# Agenet domain-containing protein (fabids): nanobody interface notes

A strand tyrosine was the landmark of this site: an aromatic ring with a hydroxyl group, able both to stack against greasy side chains and to hydrogen-bond. It belongs to the Agenet domain-containing protein from fabids, the target here. The binder was a nanobody of 116 residues. All structures and outcomes below were computed, with no experimental confirmation, so whether any of these designs really binds is unknown.

Target sequence: MEFQRGEQVEICSNEEGFRGSYYEATVIKRLTTSSYAVQYKNLLEDDESGPLIEVVSSDEIRPLPPNPSMQSPVSRFVMFDKVDAFHNDGWWVGKIVGKAYSFYYVSFDTTGDAIPYHVSKLRVHQDWVKGKWISSK

Starting binder, the first template: QVQLQESGGGLVQAGGSLRLSCVASGRTDGHNIMVWFRQAPGKERKFVAAITPGGTYYAESVKGRFTISRDNAKNTVHLQMNSLKPEDTAVYYCHSFNPVILENYWGKGTQVTVSS

The two are predicted to dock like this:
């Protein structure tokens, strides 16, 4: 699979602290058969001089999912649905463990916390596996 | 079972402060998340702030003005509300959620009224 310059993608970094997250970026240039330079949409350089640019491996990159914003056909979730919750300028993988009005408690494997998110901050989790989108059950 | 009782509500001028308390009684296992929701007239209950083992979390509309804290020795959660605005007028509800055993408890609420 090859991504083109200017293509909108998501980065699933293997770096500690970012596991289980997806951050939107644009492909700047393919550098090798297995690496790309990307510019993040919402992350900045440490000195805040501009958008963060870094080199990522091709196993850390995927296309934008089919419904990257709030999933329009899904305005309601059920217990144990695997979801992505938007916070800290990125999407973080968790699961539904409760509901209070328009808010859902999302549990994250990495921390064990359950945090309430408004339904507009959630999307159905999808996996990109060998060139195919697989929706989580 | 967990029972929750809110206190500290009242009438305050815009720009003023109030401190809400929520006392939890009954059995807890230390995994409970304590949450404040509020409900303005004619609106749904909305998330305000939460305190979890991993930290504190706030709705954007209250960040920098409200502070949630917990006194585990007294099983009490506080919401310090500063720089109050008329739009903060609501019934404030304490909510306890245990994500391990999936149990939920609600307090009866306390009225906060912010006059302009």
């Amino acid at each position: 699979m090859e991504f083109q310059r200017g293509e909108q993608v998501e980065i699933c970094s293997n770096e500690e602290g970012f596991r289980g997250s997806y951050y939107e970026a644009t492909v700047i240039k393919r550098l090798t058969t297995s690496s790309y330079a990307v510019q993040y949409k919402n992350l900045l350089e440490d000195d805040e001089s501009g958008p963060l640019i870094e080199v990522v491996s091709s196993d850390e990159i995927r296309p934008l999912p089919p419904n990257p914003s709030m999933q329009s056909p899904v305005s309601r979730f059920v217990m144990f649905d695997k979801v992505d919750a938007f916070h800290n300028d990125g999407w973080w993988v968790g699961k539904i463990v409760g509901k209070a009005y328009s808010f859902y408690y999302v549990s994250f494997d990495t921390t064990g916390d359950a945090i309430p998110y408004h339904v507009s901050k959630l999307r159905v989790h999808q996996d990109w596996v060998k060139g195919k989108w697989i929706s989580s059950k | 079972q967990v029972q929750l009782q809110e206190s500290g509500g009242g009438l305050v001028q815009a720009g003023g402060s109030l401190r809400l308390s929520c006392v939890a009684s009954g059995r807890t296992d230390g995994h409970n998340i304590m949450v404040w929701f509020r409900q303005a007239p004619g609106k749904e209950r909305k998330f305000v702030a939460a305190i979890t083992p991993g930290g504190t979390y706030y709705a954007e509309s209250v960040k920098g003005r409200f502070t949630i804290s917990r006194d585990n020795a007294k099983n009490t959660v506080h919401l310090q509300m500063n720089s109050l605005k008329p739009e903060d007028t609501a019934v404030y509800y304490c909510h306890s959620f245990n994500p391990v055993i999936l149990e939920n408890y609600w307090g009866k609420g306390t009225q906060v009224t912010v006059s302009s």

## The site at the outset

Residues are numbered sequentially along each chain. The tyrosine is target Tyr105. In the starting model, binder Val35 (CDR1), His95 and Phe97 (both CDR3) all met it, with His95 also hydrogen-bonding to it. Nearby, binder Leu102 (CDR3) lay against target Met79, Phe80 and Val97, a greasy patch. On the other side, CDR2 reached target Asp113, an acidic loop residue, through Thr52, Tyr57 and the backbone of Gly54.

## CDR1 and CDR3 around Tyr105

**Step 1** tried V35R + F97L. Logged as predicted affinity for the target: much worsened, so the template stayed. Val35 had rested on target Tyr105, and Phe97 on target Val97, Gly98 and Tyr105. The new model gave no reliable placement for either replacement. Arginine's bulk and charge probably suited the space left by a small valine poorly, though the pair was not separated.

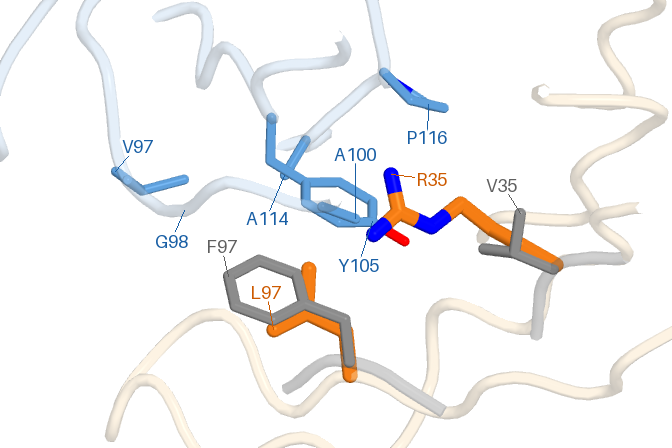
V35R + F97L laid onto the earlier pose, old side chains gray and new ones orange, with target Val97, Gly98, Ala100, Tyr105, Ala114 and Pro116 in blue. Only one of the repeated predictions is pictured each time, with dashes for its possible hydrogen bonds; only those that persist from model to model count as bonds in the text.

**Step 2** tried V35Y + P99W. The pair was predicted to be strongly detrimental to binding the target, and the template was kept. Pro99, in CDR3, had sat against target Ala114, while Val35 again faced Tyr105. Both replacements were much larger, which may have crowded the interface; the variant's own contacts could not be read with confidence.

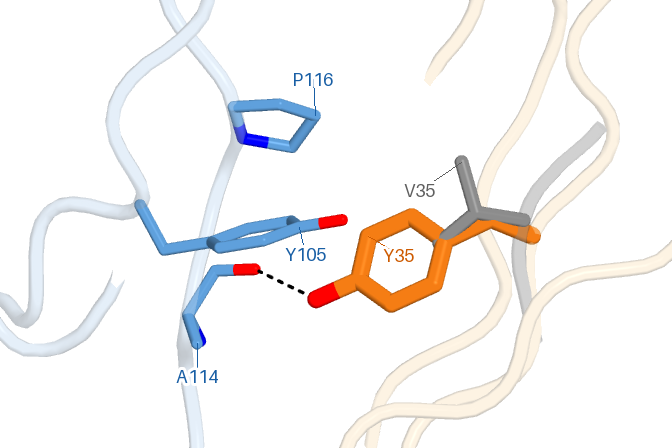
V35Y in CDR1, with target Tyr105, Ala114 and Pro116.

## CDR2 at the Asp113 loop

**Step 3** tried V35T + G54F. It would seem that the pair left predicted affinity for the target higher, and both replacements entered the template. Thr35 now hydrogen-bonded to target Tyr105, where valine had only made greasy contact. Phe54 gave up the glycine's backbone hydrogen bond to Asp113 but covered target Gly112 and Asp113. A polar group facing a tyrosine and a broad ring over the loop are both plausible gains, but their shares are unknown.

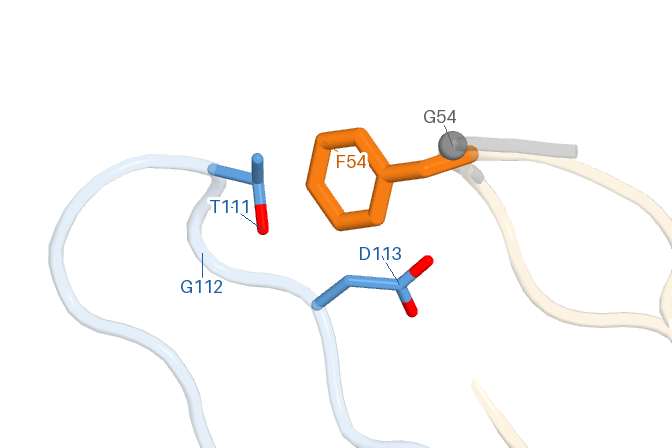
G54F in CDR2, with target Thr111, Gly112 and Asp113.

**Step 4** tried T35Y + Y57F + F97W + L102I. With these in place, binding to the target was predicted to be far weaker than for the template, which stayed as it was. Thr35 and Tyr57 had hydrogen-bonded to target Tyr105 and Asp113 respectively, Phe97 had covered the Tyr105 area, and Leu102 had touched Met79 and Phe80. Phenylalanine has no hydroxyl with which to replace tyrosine's hydrogen bond, one possible loss among four. The new arrangement was too uncertain to say more.

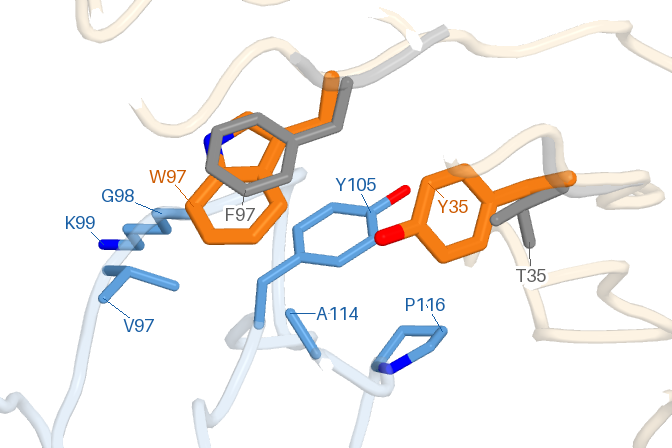
T35Y + F97W laid onto the earlier pose, with target Val97, Gly98, Lys99, Tyr105, Ala114 and Pro116.

## CDR3 position 97 and its neighbors

**Step 5** tried F97V alone. The sequence containing it was predicted to bind the target more tightly, and Val97 joined the template. Phe97 had touched target Val97, Gly98 and Tyr105; the binder's Val97 kept only Tyr105. Phe54 meanwhile gained target Thr111. Fewer direct contacts do not explain a gain, though a smaller greasy side chain may have fitted with less strain.

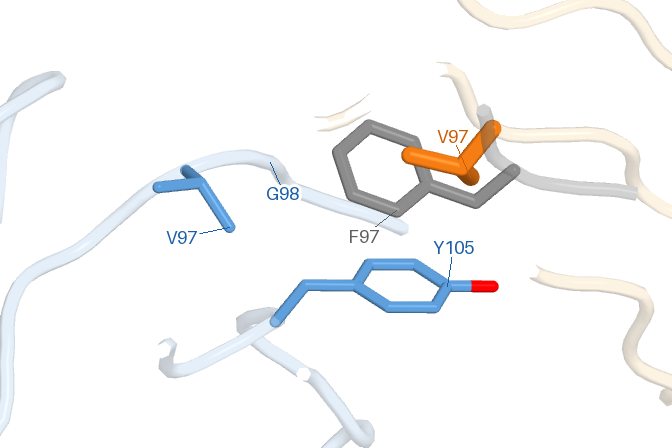
F97V in CDR3, with target Val97, Gly98 and Tyr105.

**Step 6** tried T35M + F54Q + Y57M + H95V. Logged as predicted affinity for the target: much worsened, with no change to the template. Thr35 and His95 had both hydrogen-bonded to target Tyr105, and neither methionine nor valine can do so through its side chain. That may have contributed, but CDR2 changed too, and the model did not settle on a dependable interface.

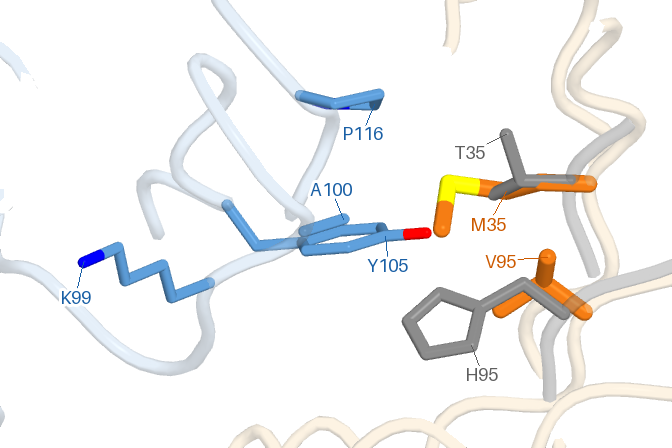
T35M + H95V laid onto the earlier pose, with target Lys99, Ala100, Tyr105 and Pro116.

## Position 57 and the greasy patch

**Step 7** tried Y57W alone. It was predicted to be strongly detrimental to binding the target, so Tyr57 stayed. That CDR2 tyrosine had hydrogen-bonded to target Asp113 and rested on Ile115. Tryptophan is bulkier and lacks the hydroxyl, which may have disturbed this spot in this template; its own contacts were not clear.

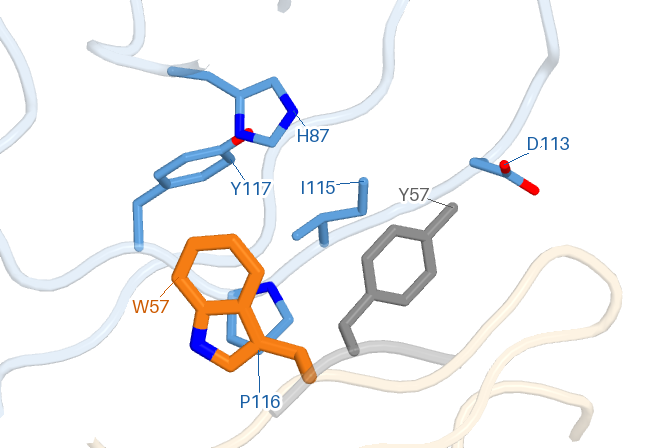
Y57W in CDR2, with target His87, Asp113, Ile115, Pro116 and Tyr117.

**Step 8** tried I33P + L102A. It would seem that the pair left predicted affinity for the target far lower, and the template was retained. Pro33, in CDR1, touched target Tyr105 and Ala114 just as Ile33 had, and Ala102 still met Met79, Phe80 and Val97. The contact partners therefore do not explain the drop. Alanine's smaller greasy surface may be part of it.

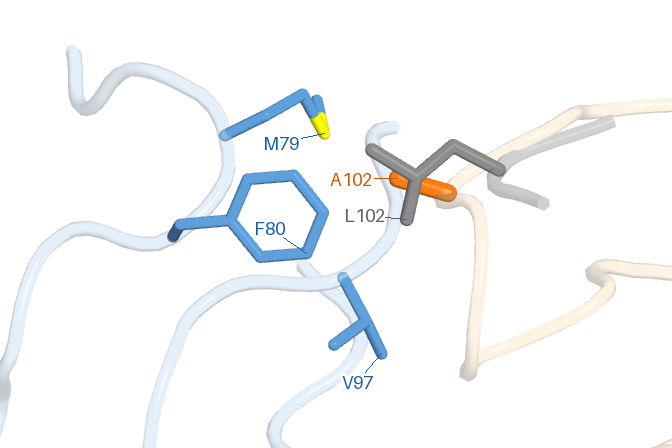
L102A in CDR3, with target Met79, Phe80 and Val97.

**Step 9** tried Y57D + H95Y. With both in place, binding to the target was predicted to be far weaker than for the template, which was kept. Tyr57 had hydrogen-bonded to target Asp113, and His95 to Tyr105. An aspartate at 57 would bring a second negative charge towards Asp113, a likely source of repulsion, though no trustworthy pose showed it and H95Y was changed alongside.

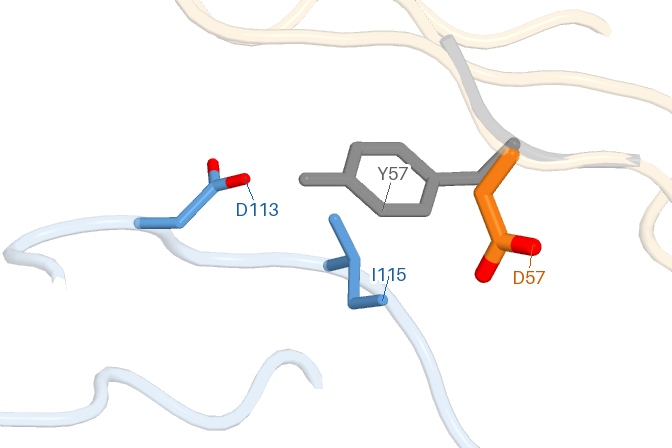
Y57D laid onto the earlier pose, with target Asp113 and Ile115.

**Step 10** tried N32H + F54R + V97F + L102K. The sequence containing them was predicted to bind the target much more loosely, and none was kept. Position 32 had no steady target contact before or after. Arg54 touched only Asp113, losing Thr111 and Gly112. Phe97 regained target Val97 and Gly98, while Lys102 lost Val97 and framework Arg45 lost its hydrogen bond to Tyr101. A charged lysine probably suited the greasy patch poorly, but the blame cannot be divided.

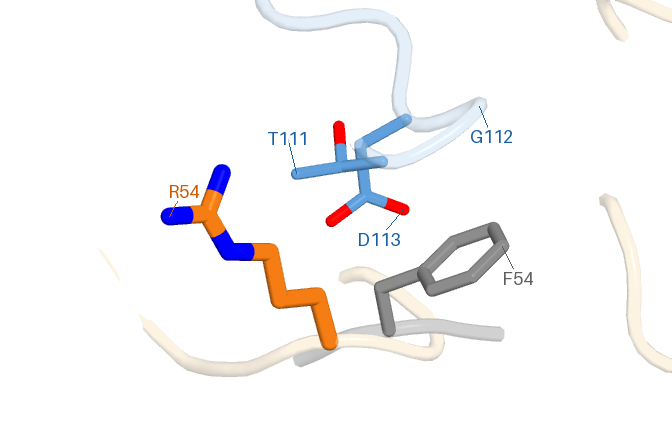
F54R in CDR2, with target Thr111, Gly112 and Asp113.

## CDR1 at Asp113

**Step 11** tried H31S + I33T + Y57W + N104Q. Logged as predicted affinity for the target: improved, and all four replacements entered the template. The pose shifted. Ile33 had rested on target Tyr105 and Ala114; Thr33 instead hydrogen-bonded to Asp113 through both backbone and side chain, and the backbone of Asn32 joined in. Trp57 moved to Tyr117, Gln104's side chain hydrogen-bonded to the backbone of Lys99, and Ser31 came only lightly near Asp113. A polar threonine beside an acid is a reasonable partial explanation, but the four were not tested apart.

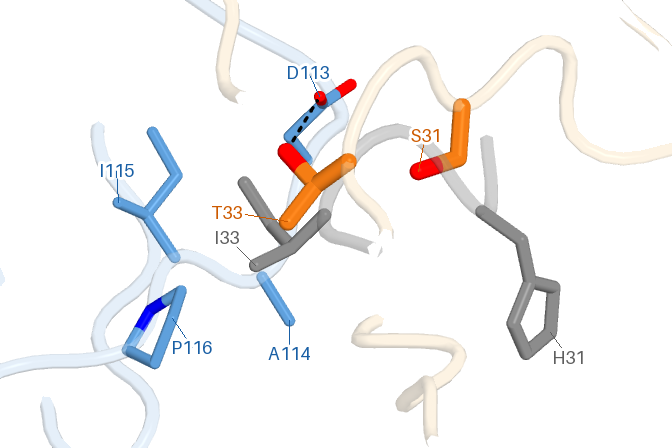
H31S + I33T, the old binder laid onto the new pose, with target Asp113, Ala114, Ile115 and Pro116.

**Step 12** tried N32Q + T33Y + T35D + P99F. The set was predicted to be strongly detrimental to binding the target, and the template stood. The hydrogen bonds from residues 32 and 33 to target Asp113 disappeared, and Tyr33 rested on Ala114 instead. Asp35 kept a hydrogen bond to Tyr105, while Phe99 exchanged Asp113 for Tyr105. Losing the polar hold on Asp113 is the likeliest reason, without being proof.

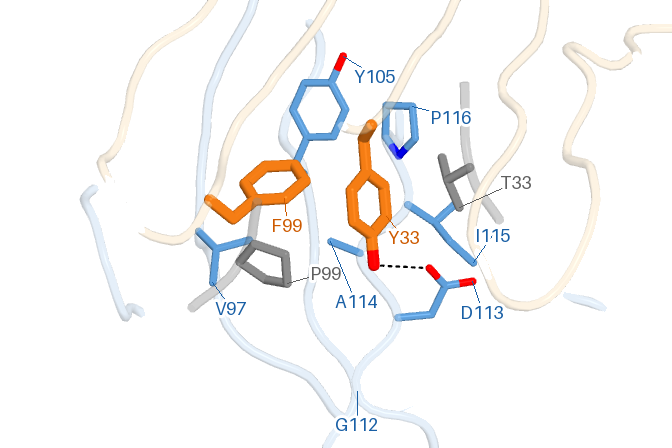
T33Y + P99F, with target Val97, Tyr105, Gly112, Asp113, Ala114, Ile115 and Pro116.

**Step 13** tried T35L + V97T. It would seem that the pair left predicted affinity for the target far lower, so Thr35 and Val97 remained. Thr35 had hydrogen-bonded to target Tyr105, and Val97 had rested on Tyr105 and Ala114. Leucine's side chain cannot hydrogen-bond, a probable cost, but the variant's placement was unreliable and the two effects were mixed.

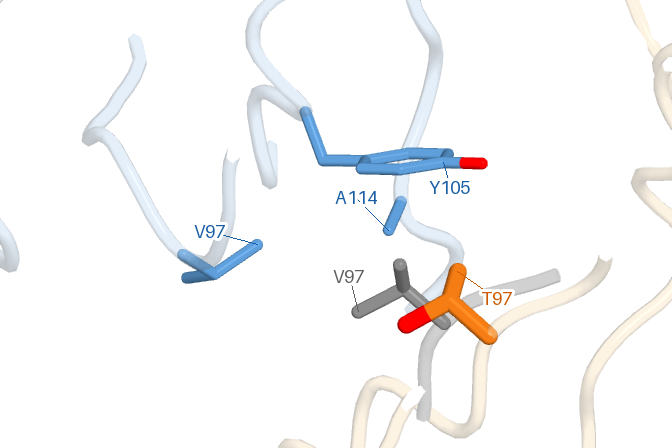
V97T in CDR3, with target Val97, Tyr105 and Ala114.

## The greasy patch and the CDR loop tips

**Step 14** tried L102E alone. With it in place, binding to the target was predicted to be weaker than for the template, which kept Leu102. The glutamate still touched target Met79 and Phe80 but lost Val97; Ser31 gained a hydrogen bond to Asp113. A negative charge probably sat poorly on this greasy patch.

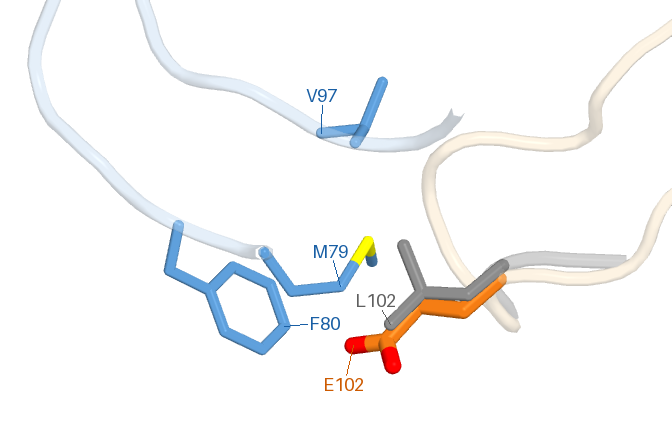
L102E in CDR3, with target Met79, Phe80 and Val97.

**Step 15** tried V97P alone. The sequence containing it was predicted to bind the target much more loosely, and Val97 stayed. Pro97 met the same target residues, Tyr105 and Ala114. Elsewhere, Thr33 lost its contacts with Asp113 and hydrogen-bonded to the backbone of Ala114 instead. Proline's rigid backbone may have disturbed the loop.

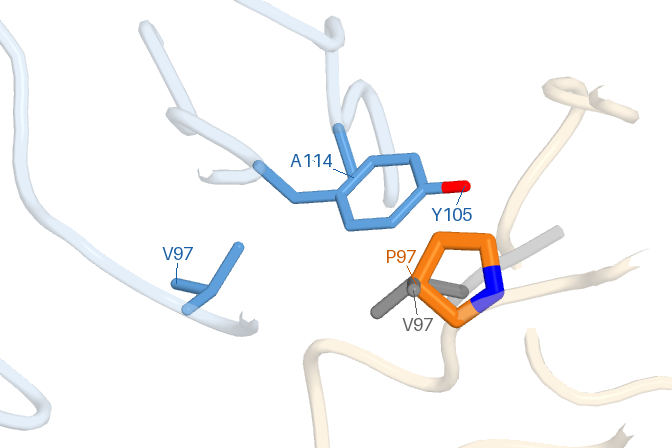
V97P in CDR3, with target Val97, Tyr105 and Ala114.

**Step 16** tried F54D alone. Logged as predicted affinity for the target: much worsened, with Phe54 retained. Since the shift in pose, Phe54 had lain on target His87, Phe108 and Ile115. A small, charged aspartate probably could not replace that aromatic surface; no firm pose emerged.

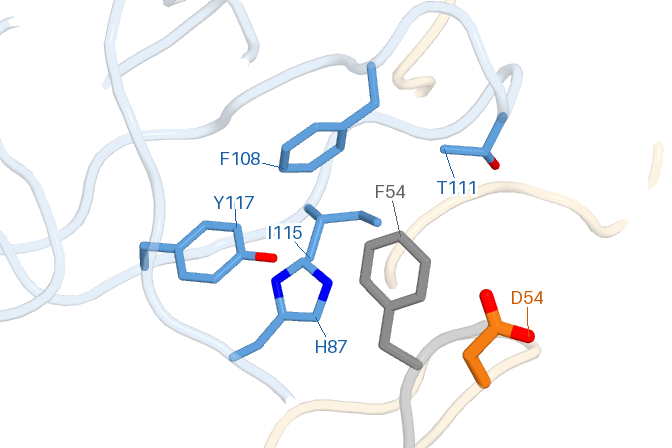
F54D laid onto the earlier pose, with target His87, Phe108, Thr111, Ile115 and Tyr117.

**Step 17** tried F54E alone. It too was predicted to be strongly detrimental to binding the target, and the template was unchanged. Glutamate is longer than aspartate but carries the same charge and likewise lacks a ring, which probably left His87, Phe108 and Ile115 poorly covered. Its placement was also uncertain.

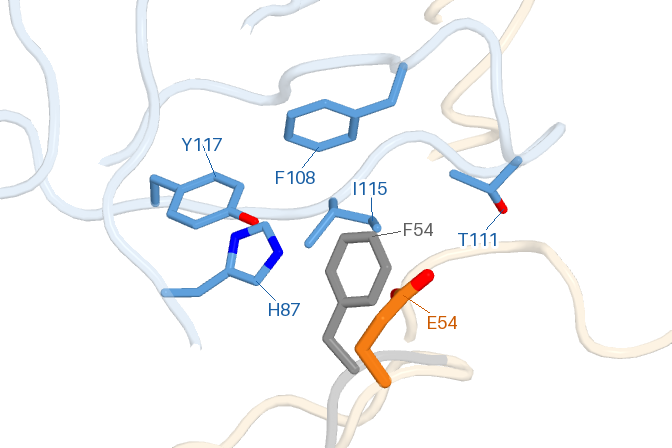
F54E laid onto the earlier pose, with target His87, Phe108, Thr111, Ile115 and Tyr117.

**Step 18** tried T35V + F54G + W57Y + V97F, returning four positions to their starting residues. It would seem that the set left predicted affinity for the target far lower, and it was not adopted. The pose shifted again. Val35 touched Tyr105 without a hydrogen bond, Gly54 made only a backbone hydrogen bond to Asp113, and Tyr57 moved from Tyr117 to Ile115. Phe97 gained target Val97 and Gly98, but Asn32 and Thr33 lost their hydrogen bonds to Asp113. That lost polar hold may have outweighed the gain.

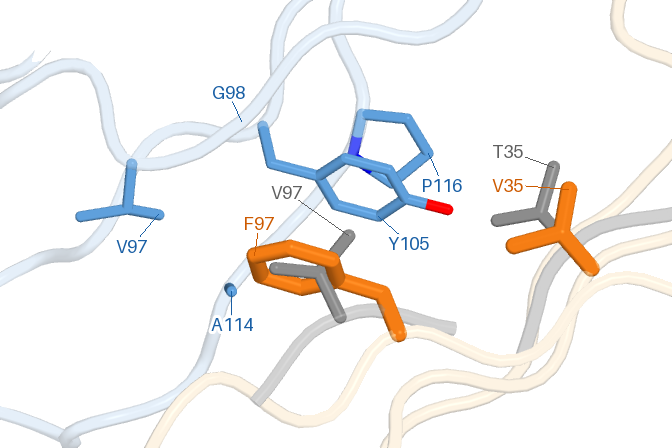
T35V + V97F, with target Val97, Gly98, Tyr105, Ala114 and Pro116.

## The best design

The best design was the template from step 11, carrying H31S + I33T + V35T + G54F + Y57W + F97V + N104Q. It was predicted to bind far better than the start, with a confidently modelled interface.

Final binder sequence: QVQLQESGGGLVQAGGSLRLSCVASGRTDGSNTMTWFRQAPGKERKFVAAITPFGTWYAESVKGRFTISRDNAKNTVHLQMNSLKPEDTAVYYCHSVNPVILEQYWGKGTQVTVSS

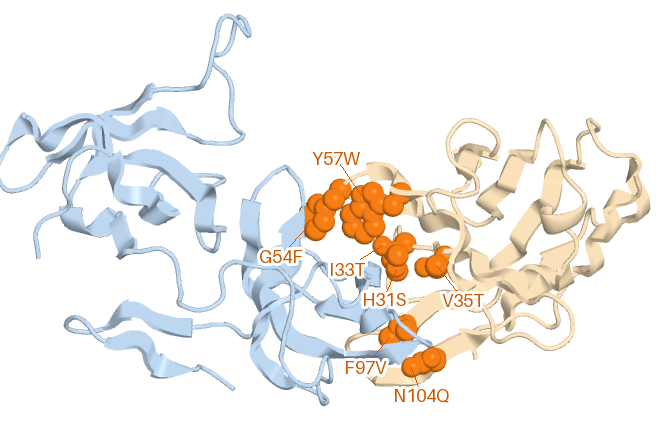
The whole final complex, target pale blue and binder pale orange, with the side chains that differ from the start as orange spheres.

## What this target wants from a binder

The predictions favored a small polar residue at 35 and histidine at 95, both hydrogen-bonding to target Tyr105. Threonine was the best residue seen at 35, though it was never tested alone. At 97, compact, greasy valine was favored over phenylalanine in a direct test, and proline was clearly disfavored.

Near Asp113, they favored threonine at 33 beside Asn32, with the caveat that Thr33 arrived in a group. At 54, a large aromatic ring was favored over His87, Phe108 and Ile115; both acids did much worse there on their own. At 102, leucine suited Met79, Phe80 and Val97, and glutamate alone was worse.

Position 57 depended on context: tryptophan did much worse alone in an earlier template, yet belonged to the group that improved the later one. Pro99 was best left alone, though its larger replacements were tested only in combinations. The support from Gln104 remains plausible but unisolated. Above all, the predictions advise against putting charge on the greasy surfaces or giving up the hydrogen bonds to Tyr105 and Asp113.